Interviewer: The target is the DUF86 domain-containing protein from Methanosarcina acetivorans.

Target sequence: MRQEVIDKLELLEGYIAVLKDLQQYSFEEIEQNYVLRGAVERYLQISLECMLDIGEIIISMEKIKRPQSYKEIFRTLGENGILPETFARKIEPAVGFRNILVHMYAKVEVDKLYEKLQNGIEDMEDFIEYVARFLAERED

Starting nanobody, with both chains numbered sequentially: EVQLVESGGGLVQAGESLRLSCAASGSTSRAYFMGWYRQPPGKQREGVAAIFRSGLAIYAESVKGRFAISKANAKNTVYLQMNSLRPEDTAVYYCKVFIGFRTYWGQGTQVTVSS

Predicted complex (target, then binder):
Amino acid sequence: MRQEVIDKLELLEGYIAVLKDLQQYSFEEIEQNYVLRGAVERYLQISLECMLDIGEIIISMEKIKRPQSYKEIFRTLGENGILPETFARKIEPAVGFRNILVHMYAKVEVDKLYEKLQNGIEDMEDFIEYVARFLAERED
Amino acid sequence: EVQLVESGGGLVQAGESLRLSCAASGSTSRAYFMGWYRQPPGKQREGVAAIFRSGLAIYAESVKGRFAISKANAKNTVYLQMNSLRPEDTAVYYCKVFIGFRTYWGQGTQVTVSS
């Protein structure tokens, strides 16, 4: 369980590195290049899914009552001291954005995609730090 | 393409210190994640310490307060300072480096701690 979280954090670090490389492209480059747009969409999606997976593993590991939906995962982590509650509330809307990325029928506006690329990565980095601090302070 | 060179192992007495190092060559990318694992005699390999891209470190409970992991990003090098060594720390120590979405393992270095 603890090692499974560490392995997922490792993957998330890699995804963030790709997203940071993609930040160098302008709005217009992403808008006009469907390969770049696809890469941004995919890496944002799998990063968010990785964060949710980490949350589920921690909830199971800590024997916390399992929430009924993805939208409750970050809130549950905040209520149980794994994340600061203000941070958990801040990132909770990312579940809605992940749902948009997953559904092939709902097209993501390029403005929203670009905004998440430029401004959403810091939250992912903060998530890693909070989880890693939780692991560092927890007894196995 | 990527090669890991581990060093610093050996035979020491309980209470002494060793410093392990592991350098990744053959890549210009910085490692996403670096860590140390060990395999004690007759046991499965276990995690010892890991260091995140941010510099934050985590440790196995059995080594907290005695071991310290650090890195030199410019050289893709990770270190493990092992203080107050105990016979239970006897193992083959492996570095792990995650870079380019591939995992690389060192060949292992023997650490033996006698009473």

The binding effects discussed here, like the structures, come from structure-based prediction and not from measurement. With the starting nanobody as the template, what about the variant that pairs Tyr32Arg in CDR1 with Leu56Ile in CDR2?

Designer: In the template, Tyr32 rests against the target's Glu13 and Ala17, while Leu56 sits on the target's Ala132 and Arg133. With both substitutions, predicted affinity falls steeply, and the template stays as it is. The model cannot place this variant reliably, so its new contacts are unknown. Losing the aromatic ring at 32 may contribute, but the pair cannot be separated.

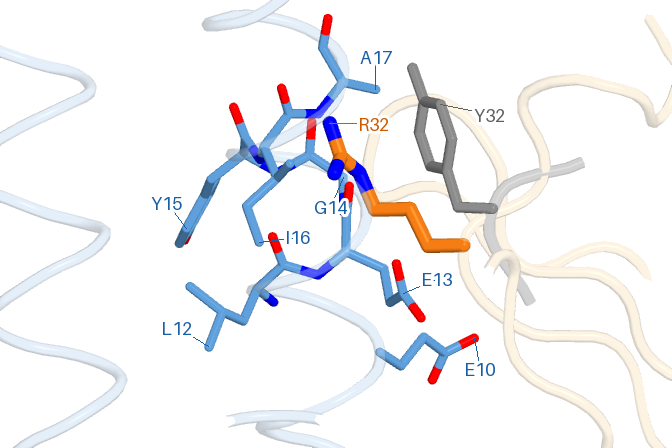
Close-up of Tyr32Arg, with the old side chain in gray, the new one in orange and target residues, including Glu13 and Ala17, in blue. Only one of the repeated predictions is pictured each time, with dashes for its possible hydrogen bonds; the text goes by what most predictions agree on, which may be fewer bonds.

Interviewer: And Tyr32Thr alone, on the same template?

Designer: This swaps the ring that touches target Glu13 and Ala17 for a small polar side chain. Predicted binding is strongly reduced, so the substitution is dropped. Again there is no dependable pose to read. A likely reason is that threonine is too small to replace the tyrosine's contact surface in this setting.

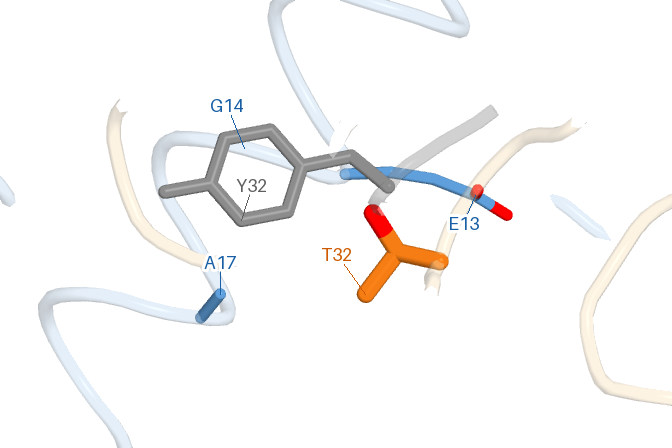
Close-up of Tyr32Thr with target residues Glu13, Gly14 and Ala17.

Interviewer: Phe33Trp, also in CDR1?

Designer: Phe33 lies against the target's Ile6 and Glu10, one nonpolar and one acidic neighbor. Tryptophan keeps the aromatic character but is larger. Predicted affinity decreases by a wide margin, and the template keeps Phe33. The predicted placement is too uncertain to show where the new ring goes. Its extra bulk may not be accommodated with these particular neighbors.

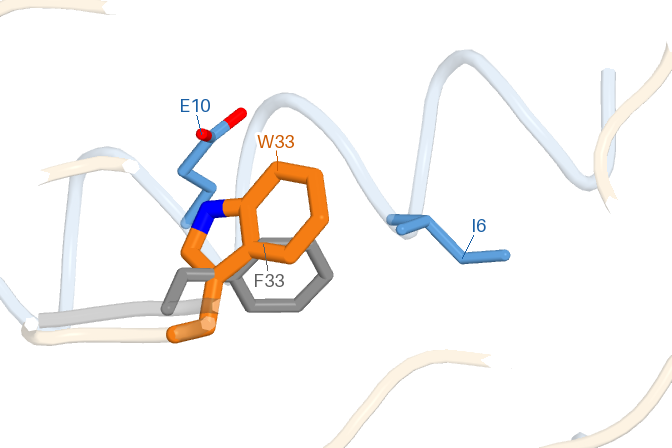
Close-up of Phe33Trp with target residues Ile6 and Glu10.

Interviewer: What does Ser54Gly do in CDR2?

Designer: Ser54 makes only marginal contact with target Glu13, and glycine removes its side chain altogether. Even so, predicted binding is much reduced, and Ser54 stays. The variant's pose is unreliable, and the slight contact in the template does not explain so large a drop.

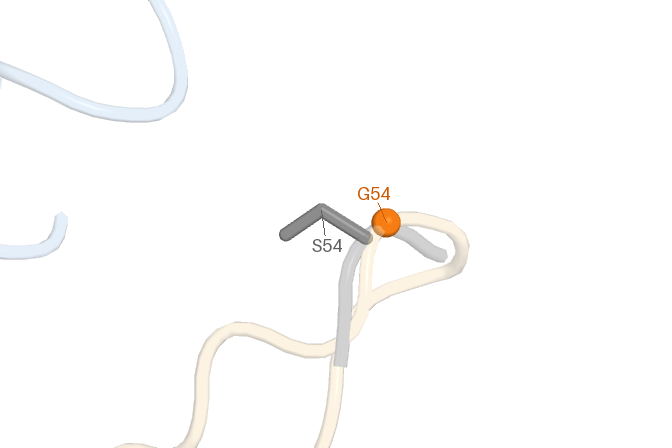
Close-up of Ser54Gly, with no target residue near enough to be drawn.

Interviewer: Consider three substitutions together: Tyr32Phe, Tyr59Phe and Phe98Gln.

Designer: Tyr32 touches target Glu13 and Ala17, Tyr59 has no steady contact, and Phe98 in CDR3 covers target Glu10 and Leu11. Predicted affinity falls, and none of the three is kept. Phe32 now reaches the target's Leu9, Glu10, Glu13 and Ile128, but Gln98 retains only Glu10. Arg53 gains a salt bridge with Glu13 and Ser54 a hydrogen bond to Glu129, while Tyr37 loses its hydrogen bond to Gln3. One possible cost is the loss of nonpolar contact at 98, though the trio hides each share.

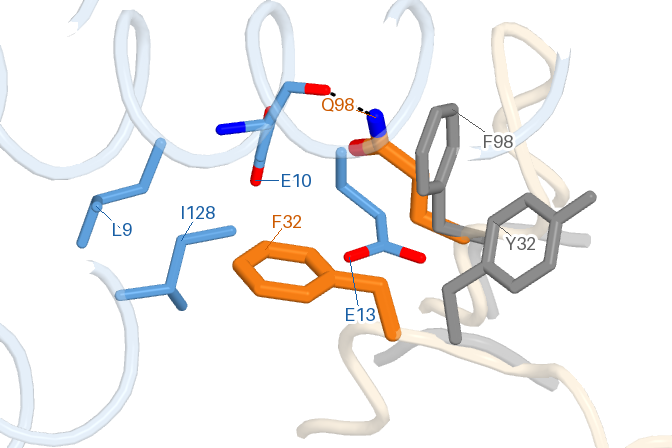
Close-up of Tyr32Phe and Phe98Gln with target residues Leu9, Glu10, Glu13 and Ile128.

Interviewer: Turning to CDR3, what about Phe101Ile?

Designer: Phe101 sits against the target's Gly14, Tyr15 and Val18. Isoleucine is nonpolar too, but it has no ring. Predicted binding drops sharply, so Phe101 remains in the template. No trustworthy pose emerges for the variant. The result suggests that being nonpolar is not enough here, and that the flat aromatic surface matters.

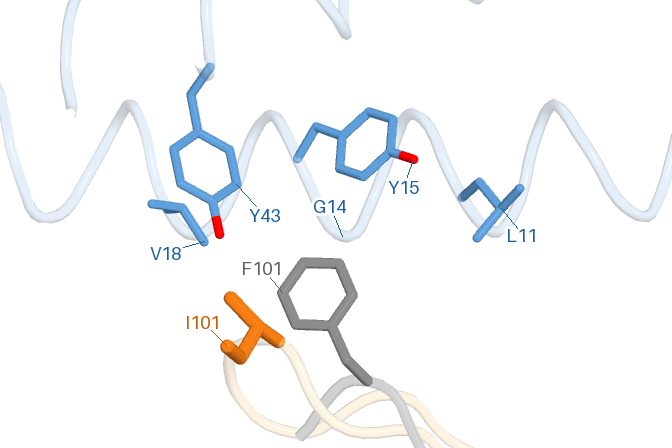
Close-up of Phe101Ile with target residues Leu11, Gly14, Tyr15, Val18 and Tyr43.

Interviewer: Phe52Ile, in CDR2?

Designer: Phe52 touches the target's Leu9 and Ala132. With isoleucine there, predicted affinity increases, and the substitution enters the template. Ile52 keeps Ala132 but gives up Leu9, which Phe33 now contacts instead. Tyr32 leaves Ala17, meets Ile128 and gains a hydrogen bond to Glu129, while Arg53 loses its backbone hydrogen bond to Glu13. The smaller side chain may make room for the two CDR1 rings to settle.

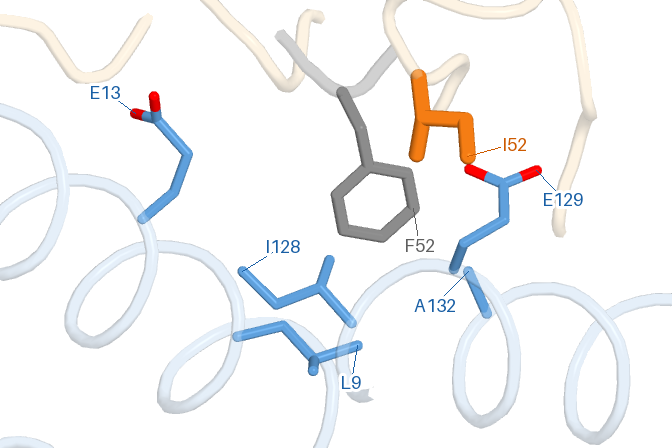
Close-up of Phe52Ile with target residues Leu9, Glu13, Ile128, Glu129 and Ala132.

Interviewer: On that template, what of Phe33Ile with Leu56Ile?

Designer: Phe33 now touches target Ile6, Leu9 and Glu10, and Leu56 touches Ala132, Arg133 and Ala136. Predicted binding is improved, and both substitutions carry forward. Ile33 holds all three of its predecessor's contacts, while Ile56 keeps Ala132 and Arg133. Elsewhere, Lys64 gains a hydrogen bond to the backbone of Ala136 and is no longer close to the like-charged Arg2. Easing that repulsion may help, but the contacts do not say which substitution deserves credit.

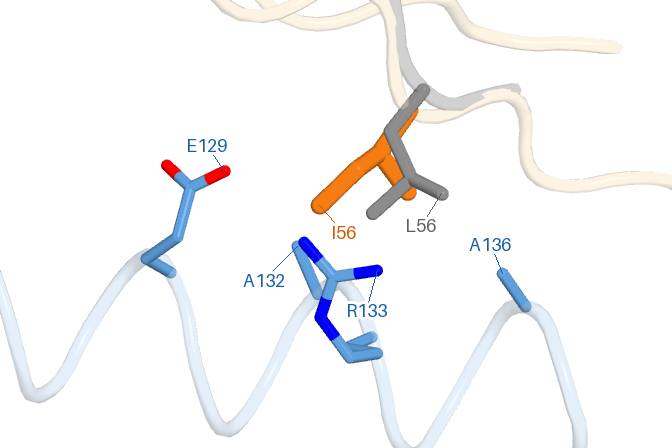
Close-up of Leu56Ile with target residues Glu129, Ala132, Arg133 and Ala136.

Interviewer: Ile52His, then, on the updated template?

Designer: Ile52 rests on the target's Ala132, a small nonpolar partner. Predicted affinity drops a long way with histidine, and Ile52 stays. The whole pose shifts, leaving His52 against Arg133. Tyr32 and Ser54 both lose hydrogen bonds to Glu129, and Arg53 loses its salt bridge with Glu13. The polar ring probably suits the spot beside Ala132 poorly in this context.

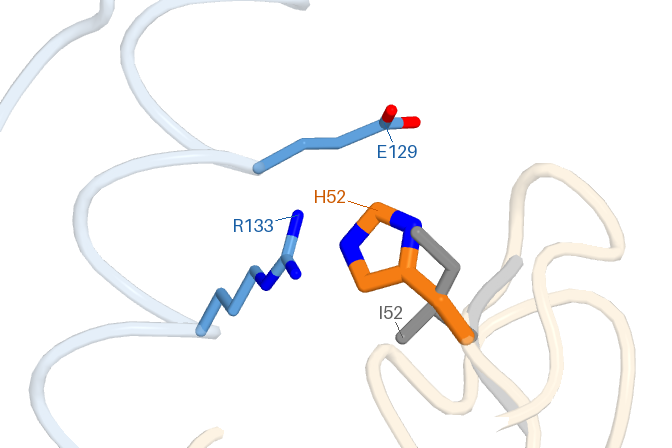
Close-up of Ile52His with target residues Glu129 and Arg133.

Interviewer: How about Ser54Asp, Phe98Gly and Phe101Arg in one variant?

Designer: In the template, Ser54 hydrogen-bonds to target Glu129, Phe98 covers Glu10 and Leu11, and Phe101 covers Gly14, Tyr15 and Val18. Predicted binding is drastically reduced, and all three substitutions are discarded. The model offers no firm pose. Removing two aromatic side chains and placing an acid near Glu129 are all plausible harms, but they cannot be ranked.

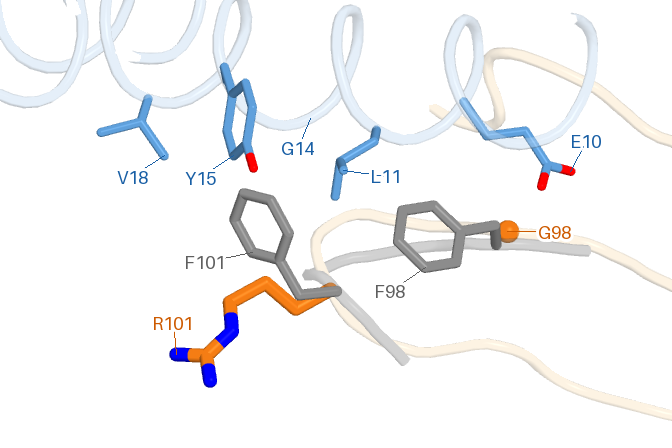
Close-up of Phe101Arg and Phe98Gly with target residues Glu10, Leu11, Gly14, Tyr15 and Val18.

Interviewer: And a gentler change at that last position, Phe101Tyr?

Designer: It adds just a hydroxyl to the ring that touches target Gly14, Tyr15 and Val18. Predicted affinity nevertheless falls heavily, and phenylalanine stays. Tyr101 keeps all three contacts and adds Tyr43, but Tyr32 loses its hydrogen bond to Glu129 and Arg53 its salt bridge with Glu13. The added polar group may disturb the fit, though the local contacts alone would not foretell this.

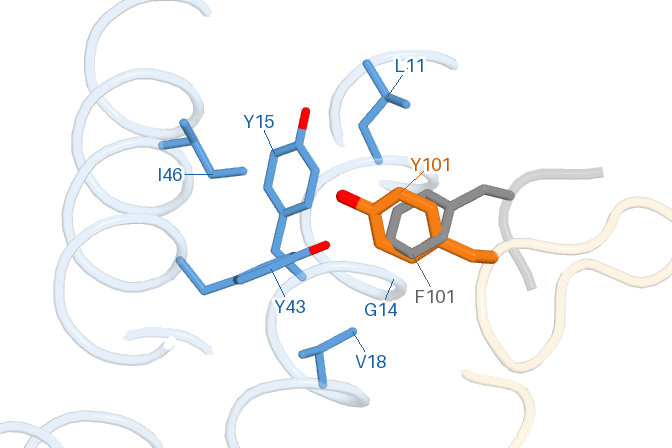
Close-up of Phe101Tyr with target residues Leu11, Gly14, Tyr15, Val18, Tyr43 and Ile46.

Interviewer: Ile33Asp together with Ala57Ser?

Designer: Ile33 sits among the target's Ile6, Leu9 and Glu10, and Ala57 only grazes Ala136. The pair brings a large loss of predicted binding, so the template is unchanged. Its pose cannot be trusted. An acidic side chain would face two nonpolar residues and the like-charged Glu10, a likely problem, although Ala57Ser is not tested separately.

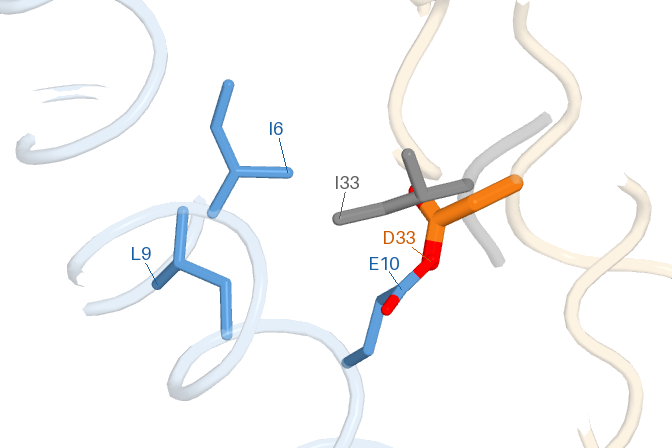
Close-up of Ile33Asp with target residues Ile6, Leu9 and Glu10.

Interviewer: What about Ser54Ile with Ile56Val?

Designer: Ser54 hydrogen-bonds to target Glu129, and Ile56 rests on Ala132 and Arg133. Predicted affinity decreases greatly, and neither substitution is kept. Val56 retains both contacts. Ile54 still touches Glu129 but cannot hydrogen-bond through its side chain, and Tyr32 loses Ile128 and its own hydrogen bond to Glu129. Ile33 gains contact with Glu13, and Arg53 a salt bridge with Glu125. The lost polar pairing at Glu129 may outweigh these gains.

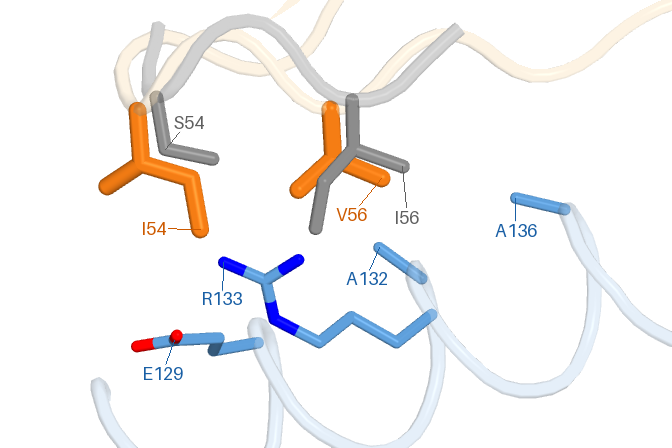
Close-up of Ile56Val and Ser54Ile with target residues Glu129, Ala132, Arg133 and Ala136.

Interviewer: Ile58Val with Phe101Ser?

Designer: Ile58, in CDR2, touches the target's Arg2, Ile6, Ala132, Leu135 and Ala136, and Phe101 touches Gly14, Tyr15 and Val18. Predicted binding is severely reduced, and the template keeps both residues. The variant has no settled pose. Both substitutions trim nonpolar surface, serine far more than valine, but their effects remain entangled.

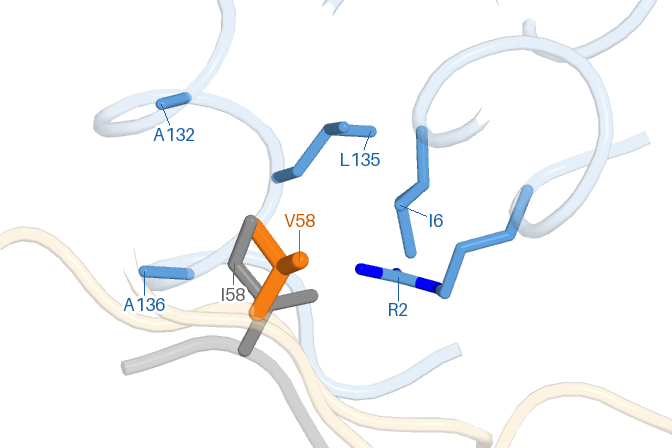
Close-up of Ile58Val with target residues Arg2, Ile6, Ala132, Leu135 and Ala136.

Interviewer: Now Tyr32Thr, Ile33Trp and Ile52His, all at once?

Designer: Tyr32 touches target Glu13 and Ile128 and hydrogen-bonds to Glu129; Ile33 touches Ile6, Leu9 and Glu10; Ile52 touches Ala132. Predicted affinity rises, and all three join the template. Trp33 keeps its predecessor's contacts and adds Ala132, His52 hydrogen-bonds to Glu13 and meets Ile128, and Thr32 keeps Glu13. Arg53 gains a salt bridge with Glu125 despite nearing Lys20, while Ser54 loses its hydrogen bond to Glu129 and Phe98 its contact with Leu11. Perhaps the large Trp33 covers nonpolar surface that the others vacate. Each substitution, or its equivalent from phenylalanine at 33, is predicted to do badly alone in an earlier template, so context matters.

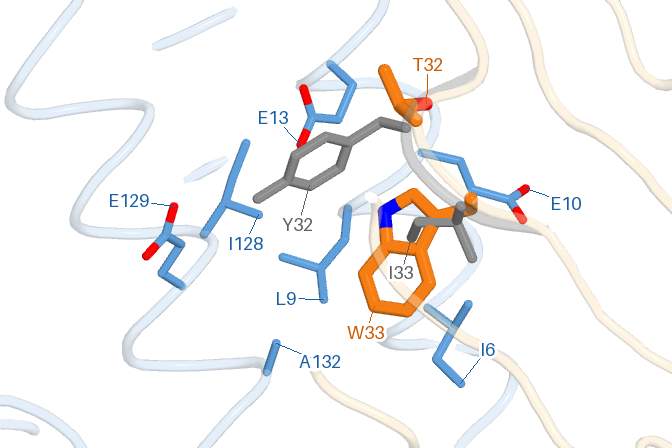
Close-up of Ile33Trp and Tyr32Thr with target residues Ile6, Leu9, Glu10, Glu13, Ile128, Glu129 and Ala132.

Interviewer: On this template, Trp33Asp with Arg53Lys?

Designer: Trp33 covers target Ile6, Leu9, Glu10 and Ala132, and Arg53 forms salt bridges with Glu13 and Glu125. Predicted binding collapses, and the template stands. No pose is reliable enough to interpret. Lysine preserves the positive charge, so the acid beside Glu10 is the likelier culprit, though that is unproven.

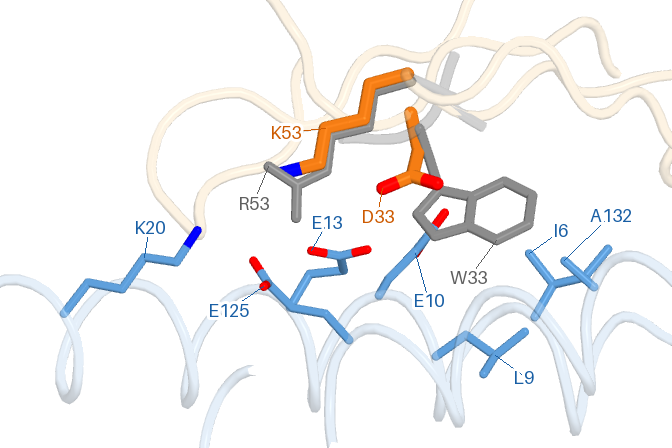
Close-up of Trp33Asp and Arg53Lys with target residues Ile6, Leu9, Glu10, Glu13, Lys20, Glu125 and Ala132.

Interviewer: And Trp33Met?

Designer: Methionine is nonpolar but lacks the broad ring that reaches target Ile6, Leu9, Glu10 and Ala132. Predicted affinity falls, though less drastically than with the aspartate pair, and Trp33 stays. Met33 touches only Leu9 and Glu10, so the lost nonpolar contacts with Ile6 and Ala132 probably explain the drop.

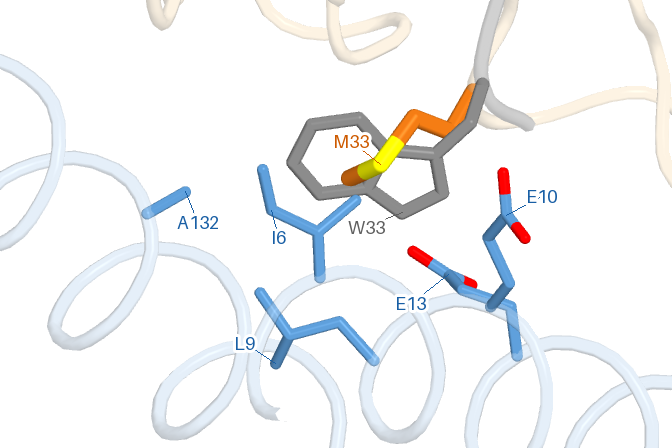
Close-up of Trp33Met with target residues Ile6, Leu9, Glu10, Glu13 and Ala132.

Interviewer: Which design stands as the overall best?

Designer: The template carrying Tyr32Thr, Phe33Trp, Phe52His and Leu56Ile relative to the start. Its predicted affinity is far higher than the starting nanobody's.

Best design: EVQLVESGGGLVQAGESLRLSCAASGSTSRATWMGWYRQPPGKQREGVAAIHRSGIAIYAESVKGRFAISKANAKNTVYLQMNSLRPEDTAVYYCKVFIGFRTYWGQGTQVTVSS

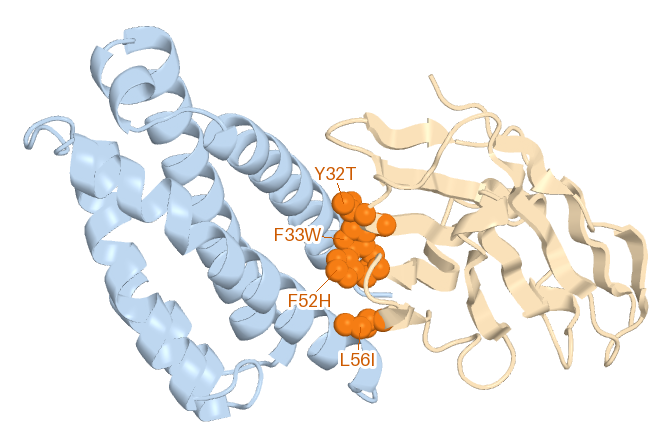
The whole complex, with the target pale blue, the nanobody pale orange and the side chains that differ from the start shown as orange spheres.

Interviewer: So what does this target want from a binder?

Designer: The predictions favor a nonpolar core with charged and polar contacts around it. Position 101 wants phenylalanine against target Leu11, Gly14, Tyr15 and Val18: isoleucine and tyrosine each fail alone in the predictions. Position 33 wants a broad nonpolar side chain over Ile6, Leu9, Glu10 and Ala132. Tryptophan serves in the best design, but its neighbors must suit it; aspartate is best avoided, although it appears only in pairs.

Isoleucine suits 56 and 58, near Ala132, though no variant isolates either position. Phe98 also looks worth keeping, with the same caveat. Positions 32 and 52 depend on context, so threonine and histidine there are best judged together with Trp33.

Around that core, the target's acids favor basic partners: Arg53 pairs with Glu13 and Glu125, and Lys96 with Glu10. Lys96 is never varied, so its importance is inferred from contacts alone. Ser54 is best left alone, since even glycine sharply lowers predicted affinity. Above all, the predictions favor avoiding new acids near Glu10 or Glu129 and polar or shrunken side chains at 101.